# Mutating an antibody Fv against a DUF6504 domain-containing protein

Target, a DUF6504 domain-containing protein from Chloroflexota: MTRLLQPAERITVDLEDGAPVRFVWRGRDHRVLYLVNRWRADAEWWRVRQWREHYKLITDSGLLLVIYYDLSREAWYVQQVYD

Starting heavy (HC) and light (LC) chains, each numbered sequentially: VH: EVQLVESGGGLVQPGGSLRLSCAASGFTISDYEMHWVRQAPGKGLEWVAYINTEGGSTSYADSVKGRFTISADTSKNTAYLQMNSLRAEDTAVYYCARLRVTAIPLLGDDGDYWGQGTLVTVSS VL: DIQMTQSPSSLSASVGDRVTITCRASQSRFSYRAWYQQKPGKAPKLLIYSAKRLASGVPSRFSGSRSGTDFTLTISSLQPEDFATYYCQQSYFGLLITFGQGTKVEIK

In silico complex, binder last:
């Protein structure tokens, strides 16, 4: 039912007012309809630091998924897909 | 008829502790982010903390990190703010709120709701 | 480092006046923007979210706009119930919620 992507797949995200509203994933365009949840994750500073803002989203293409922004890499990724 | 009702405020000495409660009705707190916002007498609003129970996500303002802990009991539909090592500058009215802080529509009701506030006074 | 400067800190106005309140952020990337109204002894009330969208039940005399790092609240024709303190608010990456210091709108 849930697929965690390993590695997480980099995507291009369009922002409006600081929020992800559209992204391209695996050659397909997805418009964000709803935010289900969001959360922040980080790791301890004495290890590889990872600062991630996660968004659980519903799209017009019928996806329920988690994307995140990695602050250290300044890039967006798809982490998890629900089916 | 969303309602948020804060309780647990009062007078406390510096270095003391208090626990604030935010009883929610008209919605399920596990479906939303819950926030605490405070306002010192005659001053502006200061965001304090948030919790989302999915994934156990919390975040705190720098001014309270290490001293305050936000939590929730979903069986009681109640959020909490545990305040330790209180200082005079923590004196404020504390509001719990269900804030709209992103442009993305939330699934379901995405309204902005605040409680009445509870006063915390830190004074010797 | 995210900072907000709200101006003016207070103003006096008459019923019917056009009132403009401005917030300036030091950084604009990934910033959500909102405006709140607060009356003495009451919790804040959301007026404008996402820079220019009216919250439910808010009269159309309220409007918001954004130009770069500046965003404004305008009351086109001030009413007696609009005498209050107004706060701008932003968030960064959906976190780092910051309020402006407030603008008190007083009867002239």
């Amino acid at each position: 039912m849930t697929r965690l992507l390993q590695p997480a797949e980099r995507i291009t995200v369009d922002l409006e007012d600081g929020a992800p509203v559209r992204f391209v994933w695996r050659g397909r365009d997805h418009r964000v309809l709803y935010l289900v949840n969001r959360w922040r994750a980080d790791a301890e500073w004495w290890r590889v630091r990872q600062w991630r803002e996660h968004y659980k989203l519903i799209t017009d293409s019928g996806l329920l998924l988690v994307i995140y922004y990695d602050l250290s890499r300044e890039a967006w990724y798809v982490q998890q897909v629900y089916d | 008829e969303v309602q948020l009702v804060e309780s647990g405020g009062g007078l406390v000495q510096p270095g003391g502790s208090l626990r604030l409660s935010c009883a929610a009705s008209g919605f399920t707190i596990s479906d939303y982010e819950m926030h605490w916002v405070r306002q010192a007498p005659g001053k502006g609003l200061e965001w304090v903390a948030y919790i989302n129970t999915e994934g156990g996500s919390t975040s705190y303002a720098d001014s309270v990190k290490g001293r305050f802990t936000i939590s929730a009991d979903t069986s009681k539909n109640t959020a909490y703010l545990q305040m330790n090592s209180l200082r005079a500058e923590d004196t404020a009215v504390y509001y719990c709120a269900r804030l709209r802080v992103t442009a993305i529509p939330l699934l379901g009701d995405d309204g902005d709701y605040w409680g009445q506030g509870t006063l915390v006074t830190v004074s010797s | 480092d995210i900072q907000m400067t709200q101006s003016p800190s207070s103003l006096s106005a008459s019923v019917g006046d056009r009132v403009t309140i401005t917030c300036r952020a030091s950084q604009s990337r990934f910033s959500y923007r909102a405006w709140y109204q607060q009356k003495p002894g009451k919790a804040p009330k959301l007026l404008i979210y996402s820079a220019k969208r009216l919250a439910s039940g808010v009269p159309s005399r309220f409007s918001g706009s954004r130009s770069g790092t500046d965003f404004t609240l305008t009351i086109s024709s001030l009413q007696p119930e609009d005498f209050a303190t107004y706060y701008c608010q932003q968030s960064y990456f959906g976190l780092l919620i910051t309020f402006g210091q407030g603008t008190k709108v007083e009867i002239k």

All structures here were predicted, and the binding outcomes were computed from their interfaces rather than measured.

## Step 1: HC Ile104 to Pro

This mutation lowered predicted affinity relative to the template, the best design so far. In CDR-H3, the isoleucine had packed against target Ala19, Pro20, Val32, Tyr34 and Leu35. The proline variant could not be placed reliably, but a short, backbone-constraining ring probably suited this broad hydrophobic patch poorly. Isoleucine stayed.

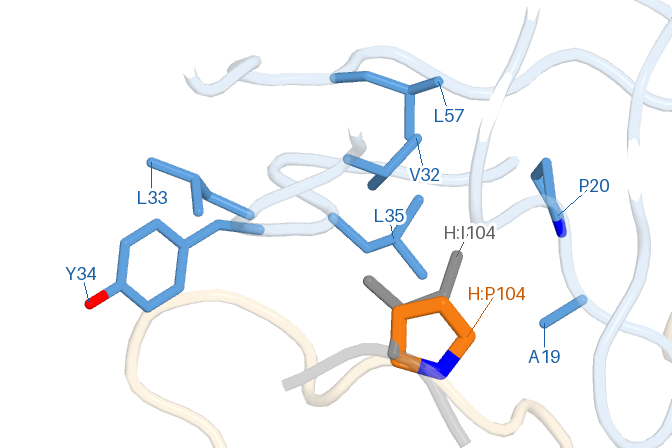
HC Ile104 (old, gray) to Pro (new, orange), with target residues in blue, including Ala19, Pro20, Val32, Tyr34 and Leu35. Each close-up shows one of several predicted models, with close polar atoms joined by dashes; the text counts only contacts that most of the models share.

## Step 2: LC Ser31 to Thr

Modelled engagement of the target persisted essentially unchanged. The CDR-L1 serine had only grazed target loop residues Asp17 and Gly18. Threonine packed on Asp17 and hydrogen-bonded to the Gly18 backbone, but the closer fit brought no clear gain and was not kept.

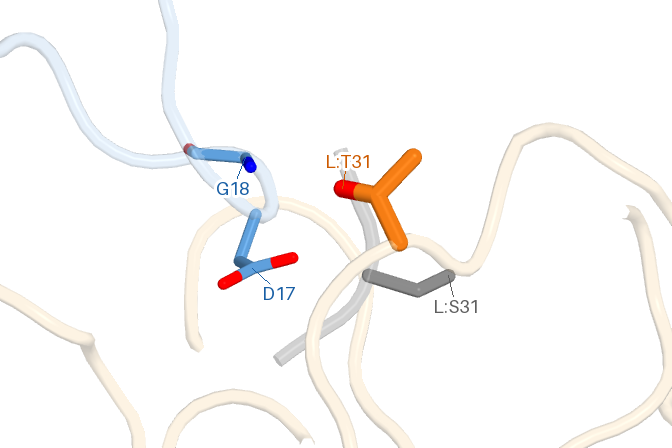
LC Ser31 to Thr, with target Asp17 and Gly18.

## Step 3: HC Pro105 to Asn and LC Gly94 to Lys

Given both mutations, the binder was predicted to bind no differently. In CDR-H3, asparagine preserved proline's packing on target Tyr34 and its backbone hydrogen bond with Leu35. In CDR-L3, lysine traded glycine's backbone bond to target Arg38 for packing on Leu71, while LC Leu95 picked up Arg38. Neither mutation was retained.

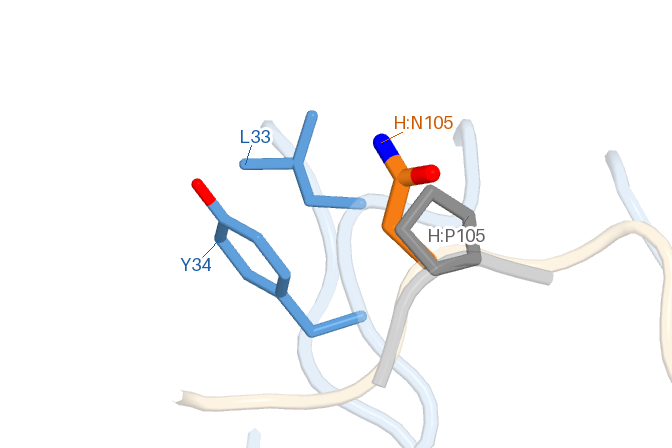
HC Pro105 to Asn, with target Leu33 and Tyr34.

## Step 4: LC Phe93 to Tyr

This variant matched the template in predicted binding. The CDR-L3 phenylalanine had rested on target Tyr69. Tyrosine also reached target Leu15, Gly18 and Trp76, and its backbone hydrogen-bonded to Arg38. Either aromatic ring apparently served, and phenylalanine remained.

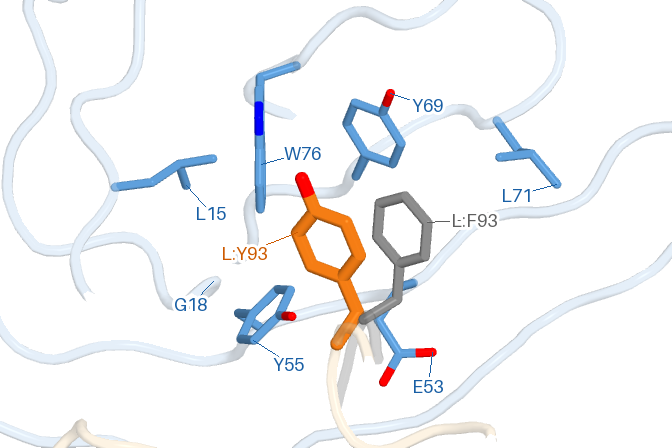
LC Phe93 to Tyr, with target residues including Leu15, Gly18, Tyr69 and Trp76.

## Step 5: HC Asp31 to His

The mutation left predicted affinity about the same. The CDR-H1 aspartate had brushed target Val36, and histidine brushed Val36 and Asn37. The position seemed too peripheral for its charge to matter, and the template stood.

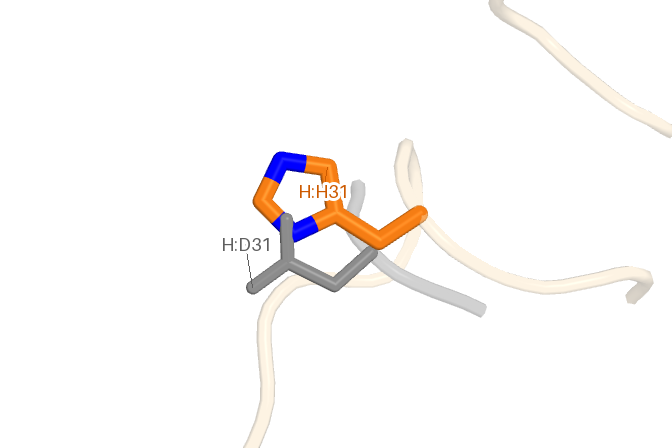
HC Asp31 to His, with no target residue close enough to draw.

## Step 6: LC Ala51 to Thr

Modelled engagement intensified. The CDR-L2 alanine had scarcely reached target Asp17, whereas threonine hydrogen-bonded to it through both backbone and side chain. A small hydroxyl donor plausibly suited that carboxylate. HC Ala103 also gained packing on target Glu16, and LC Phe93 on target Glu53. This variant became the template.

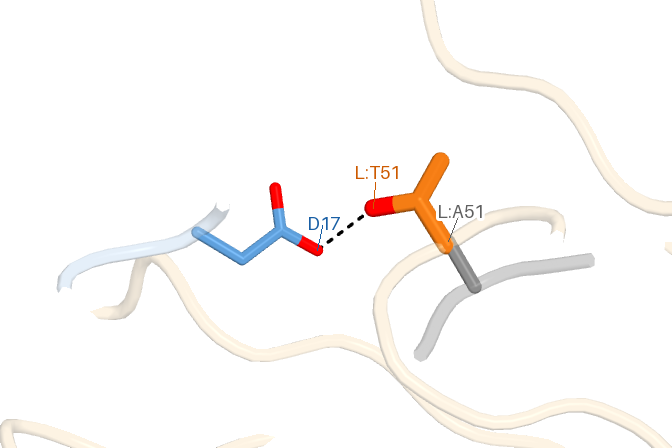
LC Ala51 to Thr, with target Asp17.

## Step 7: LC Arg29 to Lys

With lysine, the binder was expected to bind about as well as the template. Neither basic residue held a lasting target contact from this CDR-L1 position. LC Phe93 gained packing on target Trp76 without evident benefit, and arginine stayed.

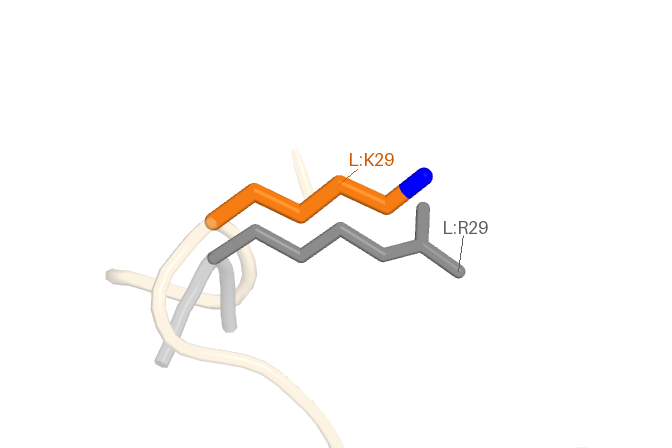
LC Arg29 to Lys, with no target residue near enough to show.

## Step 8: LC Ser50 to Pro

The proline variant equalled the template in modelled binding. Packing replaced the CDR-L2 serine's hydrogen bond to target Asp17, and LC Thr51 lost its backbone bond there. Other contacts faded too, but HC Ile104 gained target Tyr55, and LC Arg29 and Phe30 gained target Leu15. These shifts may have cancelled out. Serine was kept.

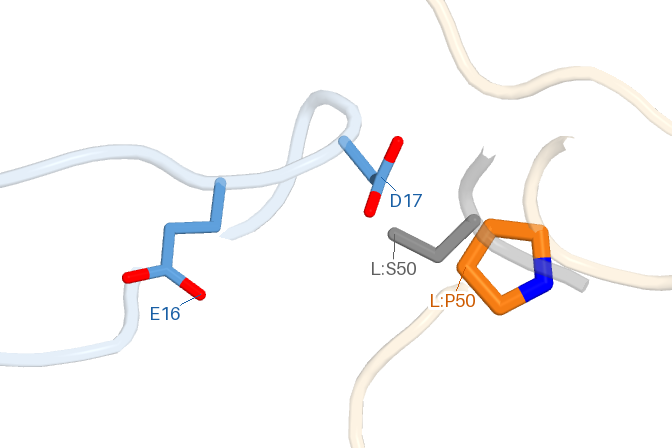
LC Ser50 to Pro, with target Glu16 and Asp17.

## Step 9: HC Leu107 to Phe and LC Ser31 to Leu

The pair lowered predicted affinity. Phenylalanine kept the CDR-H3 leucine's contacts with target Tyr34, Leu35 and Ile58, and added Val36. The new LC leucine packed on target Asp17 and Gly18 but lacked serine's hydrogen bond to the Asp17 backbone, and LC Phe93 left target Glu53. Lost polar bonding or extra bulk could have been responsible. Both mutations were dropped.

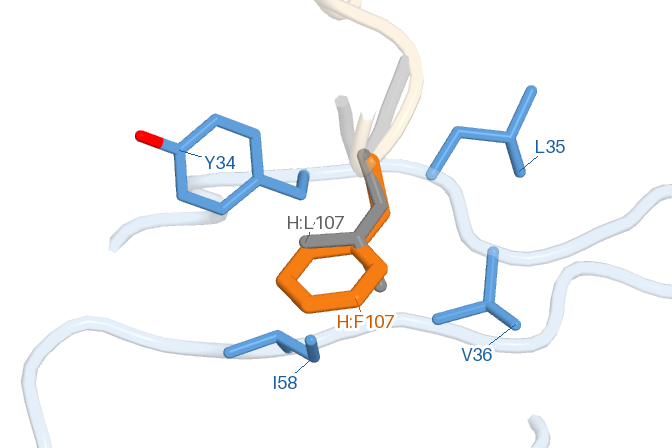
HC Leu107 to Phe, with target Tyr34, Leu35, Val36 and Ile58.

## Step 10: LC Tyr32 to Lys and LC Ser50 to Glu

Predicted engagement waned sharply. The CDR-L1 tyrosine had lightly touched target Asp17, and the serine had hydrogen-bonded to it. No dependable pose emerged for the variant. Glutamate may have been repelled by target Glu16 and Asp17, although losing the tyrosine could also have mattered. The template was unchanged.

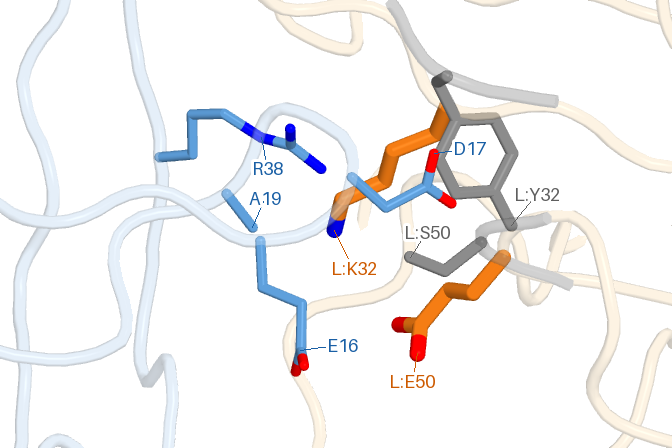
LC Tyr32 to Lys and LC Ser50 to Glu, with target Glu16, Asp17, Ala19 and Arg38.

## Step 11: HC Ser57 to Gly and LC Thr51 to His

With these mutations, the binder was expected to bind worse. Glycine gave up the CDR-H2 serine's hydrogen bond to the target Arg40 backbone, though HC Tyr50 formed one. Histidine still bonded to target Asp17, but without threonine's backbone bond. HC Glu33 also came near the like-charged target Glu53, and the packing gained in step 6 vanished. Neither mutation could be singled out, and both were discarded.

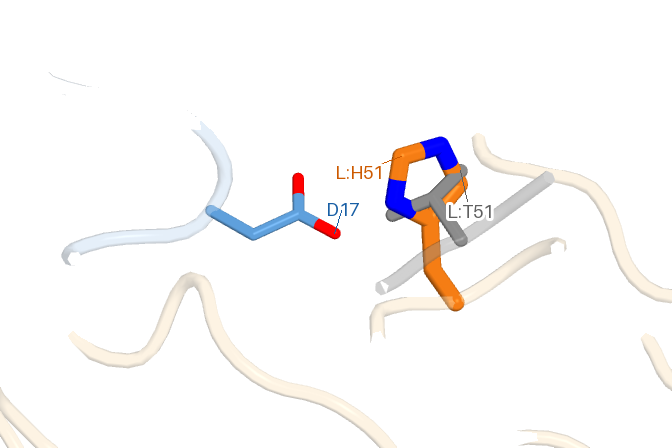
LC Thr51 to His, with target Asp17.

## Step 12: LC Phe30 to His

This variant outperformed the template in predicted binding. The CDR-L1 phenylalanine had lacked a stable contact in the template, whereas histidine packed on target Leu15. LC Arg33 gained a backbone hydrogen bond to target Asp17, while LC Ser31 and Ser50 released that residue and LC Phe93 lost a backbone bond to target Arg38. The smaller, more polar ring may have let the loop settle better. Histidine was carried forward.

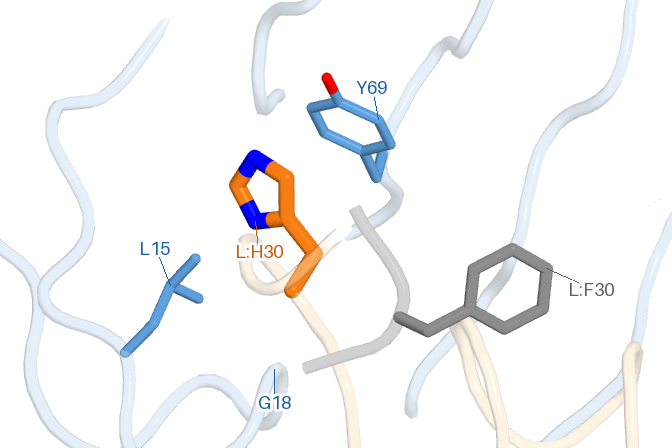
LC Phe30 to His, with the old binder laid onto the new pose beside target Leu15, Gly18 and Tyr69.

## Step 13: HC Pro105 to Tyr

The mutation reduced predicted affinity. Tyrosine kept proline's packing on target Tyr34 and its backbone bond with Leu35, so the contacts did not explain the loss. Since asparagine had been tolerated in the step 3 pair, bulk was a possible cause. Proline stayed.

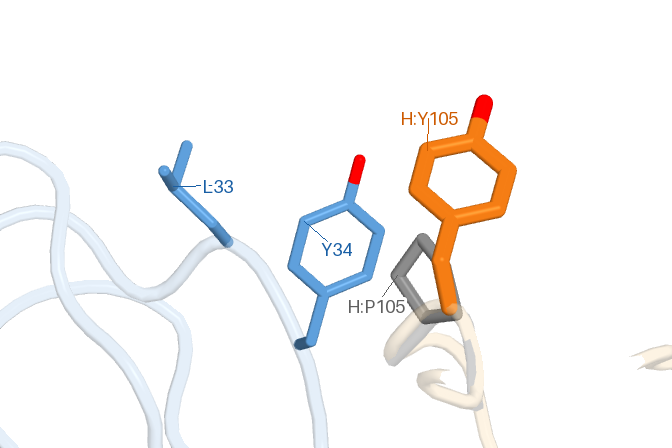
HC Pro105 to Tyr, with target Leu33 and Tyr34.

## Step 14: HC Ala103 to Pro and LC Leu95 to Tyr

Modelled engagement strengthened. In CDR-H3, proline extended alanine's packing on target Glu16 to Ala19, perhaps also stiffening the loop. In CDR-L3, tyrosine kept leucine's contact with target Arg40 and added Trp51, both natural partners for an aromatic ring. LC Ser50 gained a hydrogen bond to target Glu16, while HC Leu107 lost its backbone bond with target Leu35. Both mutations entered the template, their separate contributions unknown.

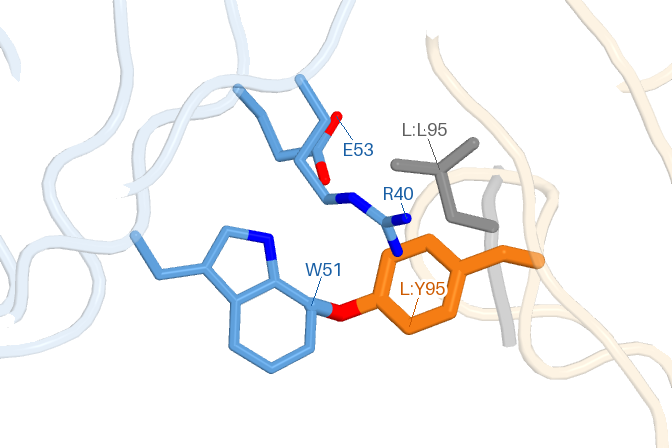
LC Leu95 to Tyr, with target Arg40, Trp51 and Glu53.

## Step 15: LC Tyr92 to Leu

Given leucine, the binder was predicted to bind less well. The CDR-L3 tyrosine had only skimmed target Leu71, and leucine made no lasting contact. However, neighbouring LC Phe93 lost target Tyr69, suggesting that the tyrosine had helped position it. Tyrosine was retained.

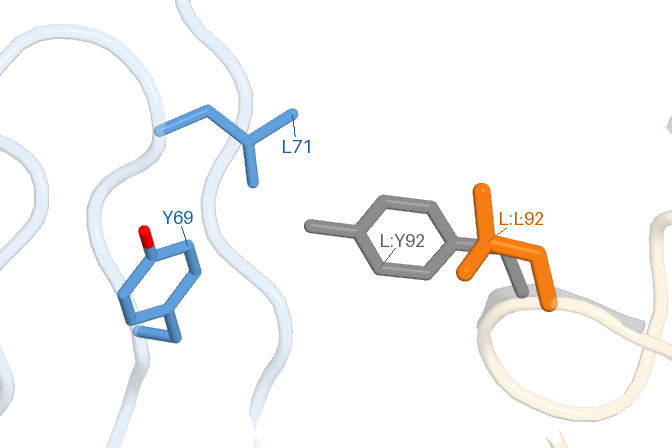
LC Tyr92 to Leu, with target Tyr69 and Leu71.

## Step 16: LC Arg33 to Phe

This variant underperformed the template in modelled binding. The CDR-L1 arginine's backbone hydrogen bond to target Asp17 gave way to a glancing contact, and a positive charge near the acidic loop disappeared. Those losses apparently outweighed restored bonds from HC Glu54 to target Asn37 and from HC Leu107 to target Leu35. Arginine remained.

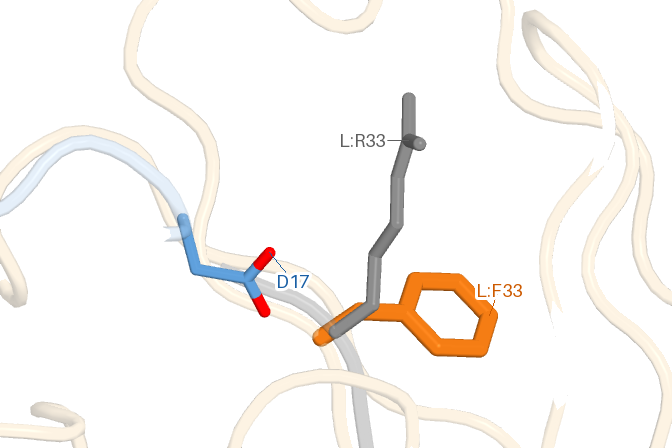
LC Arg33 to Phe, with target Asp17.

## Step 17: LC Phe93 to Leu

The mutation cut predicted affinity steeply. Leucine kept the packing on target Tyr69 but lost Glu53. LC Arg33 lost its bond to target Asp17, LC Ser50 switched from target Glu16 to Asp17, and HC Leu107 regained its bond with target Leu35. With tyrosine tolerated in step 4, the site seemed to need a broad aromatic ring. Phenylalanine stayed.

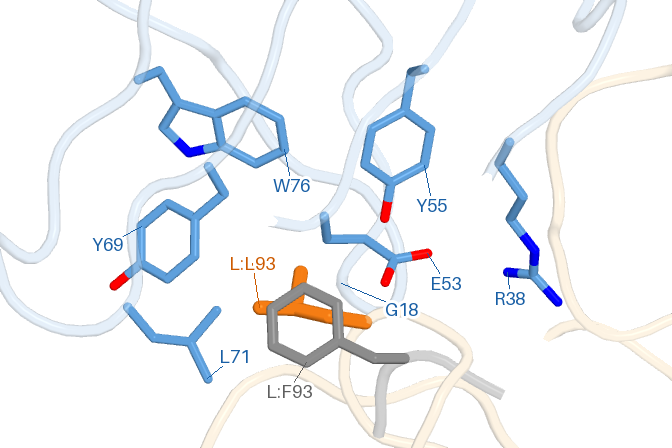
LC Phe93 to Leu, with target residues including Glu53, Tyr55, Tyr69 and Trp76.

## Step 18: HC Glu54 to Asp

Predicted engagement held about level. The CDR-H2 glutamate had packed on target Asn37, and the shorter aspartate did so while adding a hydrogen bond. Either acid appeared adequate, and glutamate was kept.

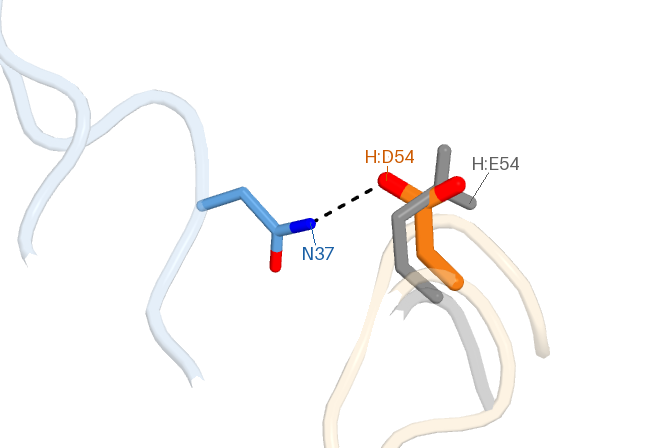
HC Glu54 to Asp, with target Asn37.

## The final design and what the target favored

The best design came from step 14 and carried LC Phe30 to His, LC Ala51 to Thr, LC Leu95 to Tyr and HC Ala103 to Pro. It was predicted to bind far better than the start, with a confidently modelled interface.

Final sequences: VH: EVQLVESGGGLVQPGGSLRLSCAASGFTISDYEMHWVRQAPGKGLEWVAYINTEGGSTSYADSVKGRFTISADTSKNTAYLQMNSLRAEDTAVYYCARLRVTPIPLLGDDGDYWGQGTLVTVSS VL: DIQMTQSPSSLSASVGDRVTITCRASQSRHSYRAWYQQKPGKAPKLLIYSTKRLASGVPSRFSGSRSGTDFTLTISSLQPEDFATYYCQQSYFGYLITFGQGTKVEIK

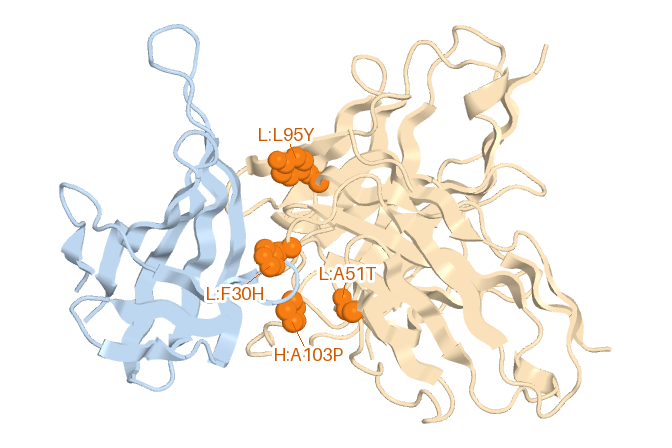
The final complex, with the target pale blue, the binder pale orange and the mutated side chains as orange spheres.

The predictions favored hydrogen-bond donors and positive charge around target Glu16 and Asp17. LC Ser50, Thr51 and the Arg33 backbone supplied hydrogen bonds, while LC Arg53 and Arg66 formed salt bridges. Nearby, histidine was preferred to phenylalanine at LC 30.

The target's hydrophobic patch around Tyr34 and Leu35 suited compact nonpolar residues at HC 103 to 107, notably Ile104, with Pro105 bonding backbone to backbone. Target Glu53 and Tyr69 favored an aromatic ring at LC 93, probably supported by LC Tyr92, and target Arg40 and Trp51 accommodated LC Tyr95. Polar partners met the stretch from target Asn37 to Arg40, including HC Asn52, Ser57 and a salt bridge from HC Glu33 to Arg38.

The models argued against proline at HC 104, tyrosine at HC 105, leucine at LC 92 or 93, phenylalanine at LC 33 and, less certainly, an acid facing the target's acidic loop. Extra contacts alone often brought no predicted gain.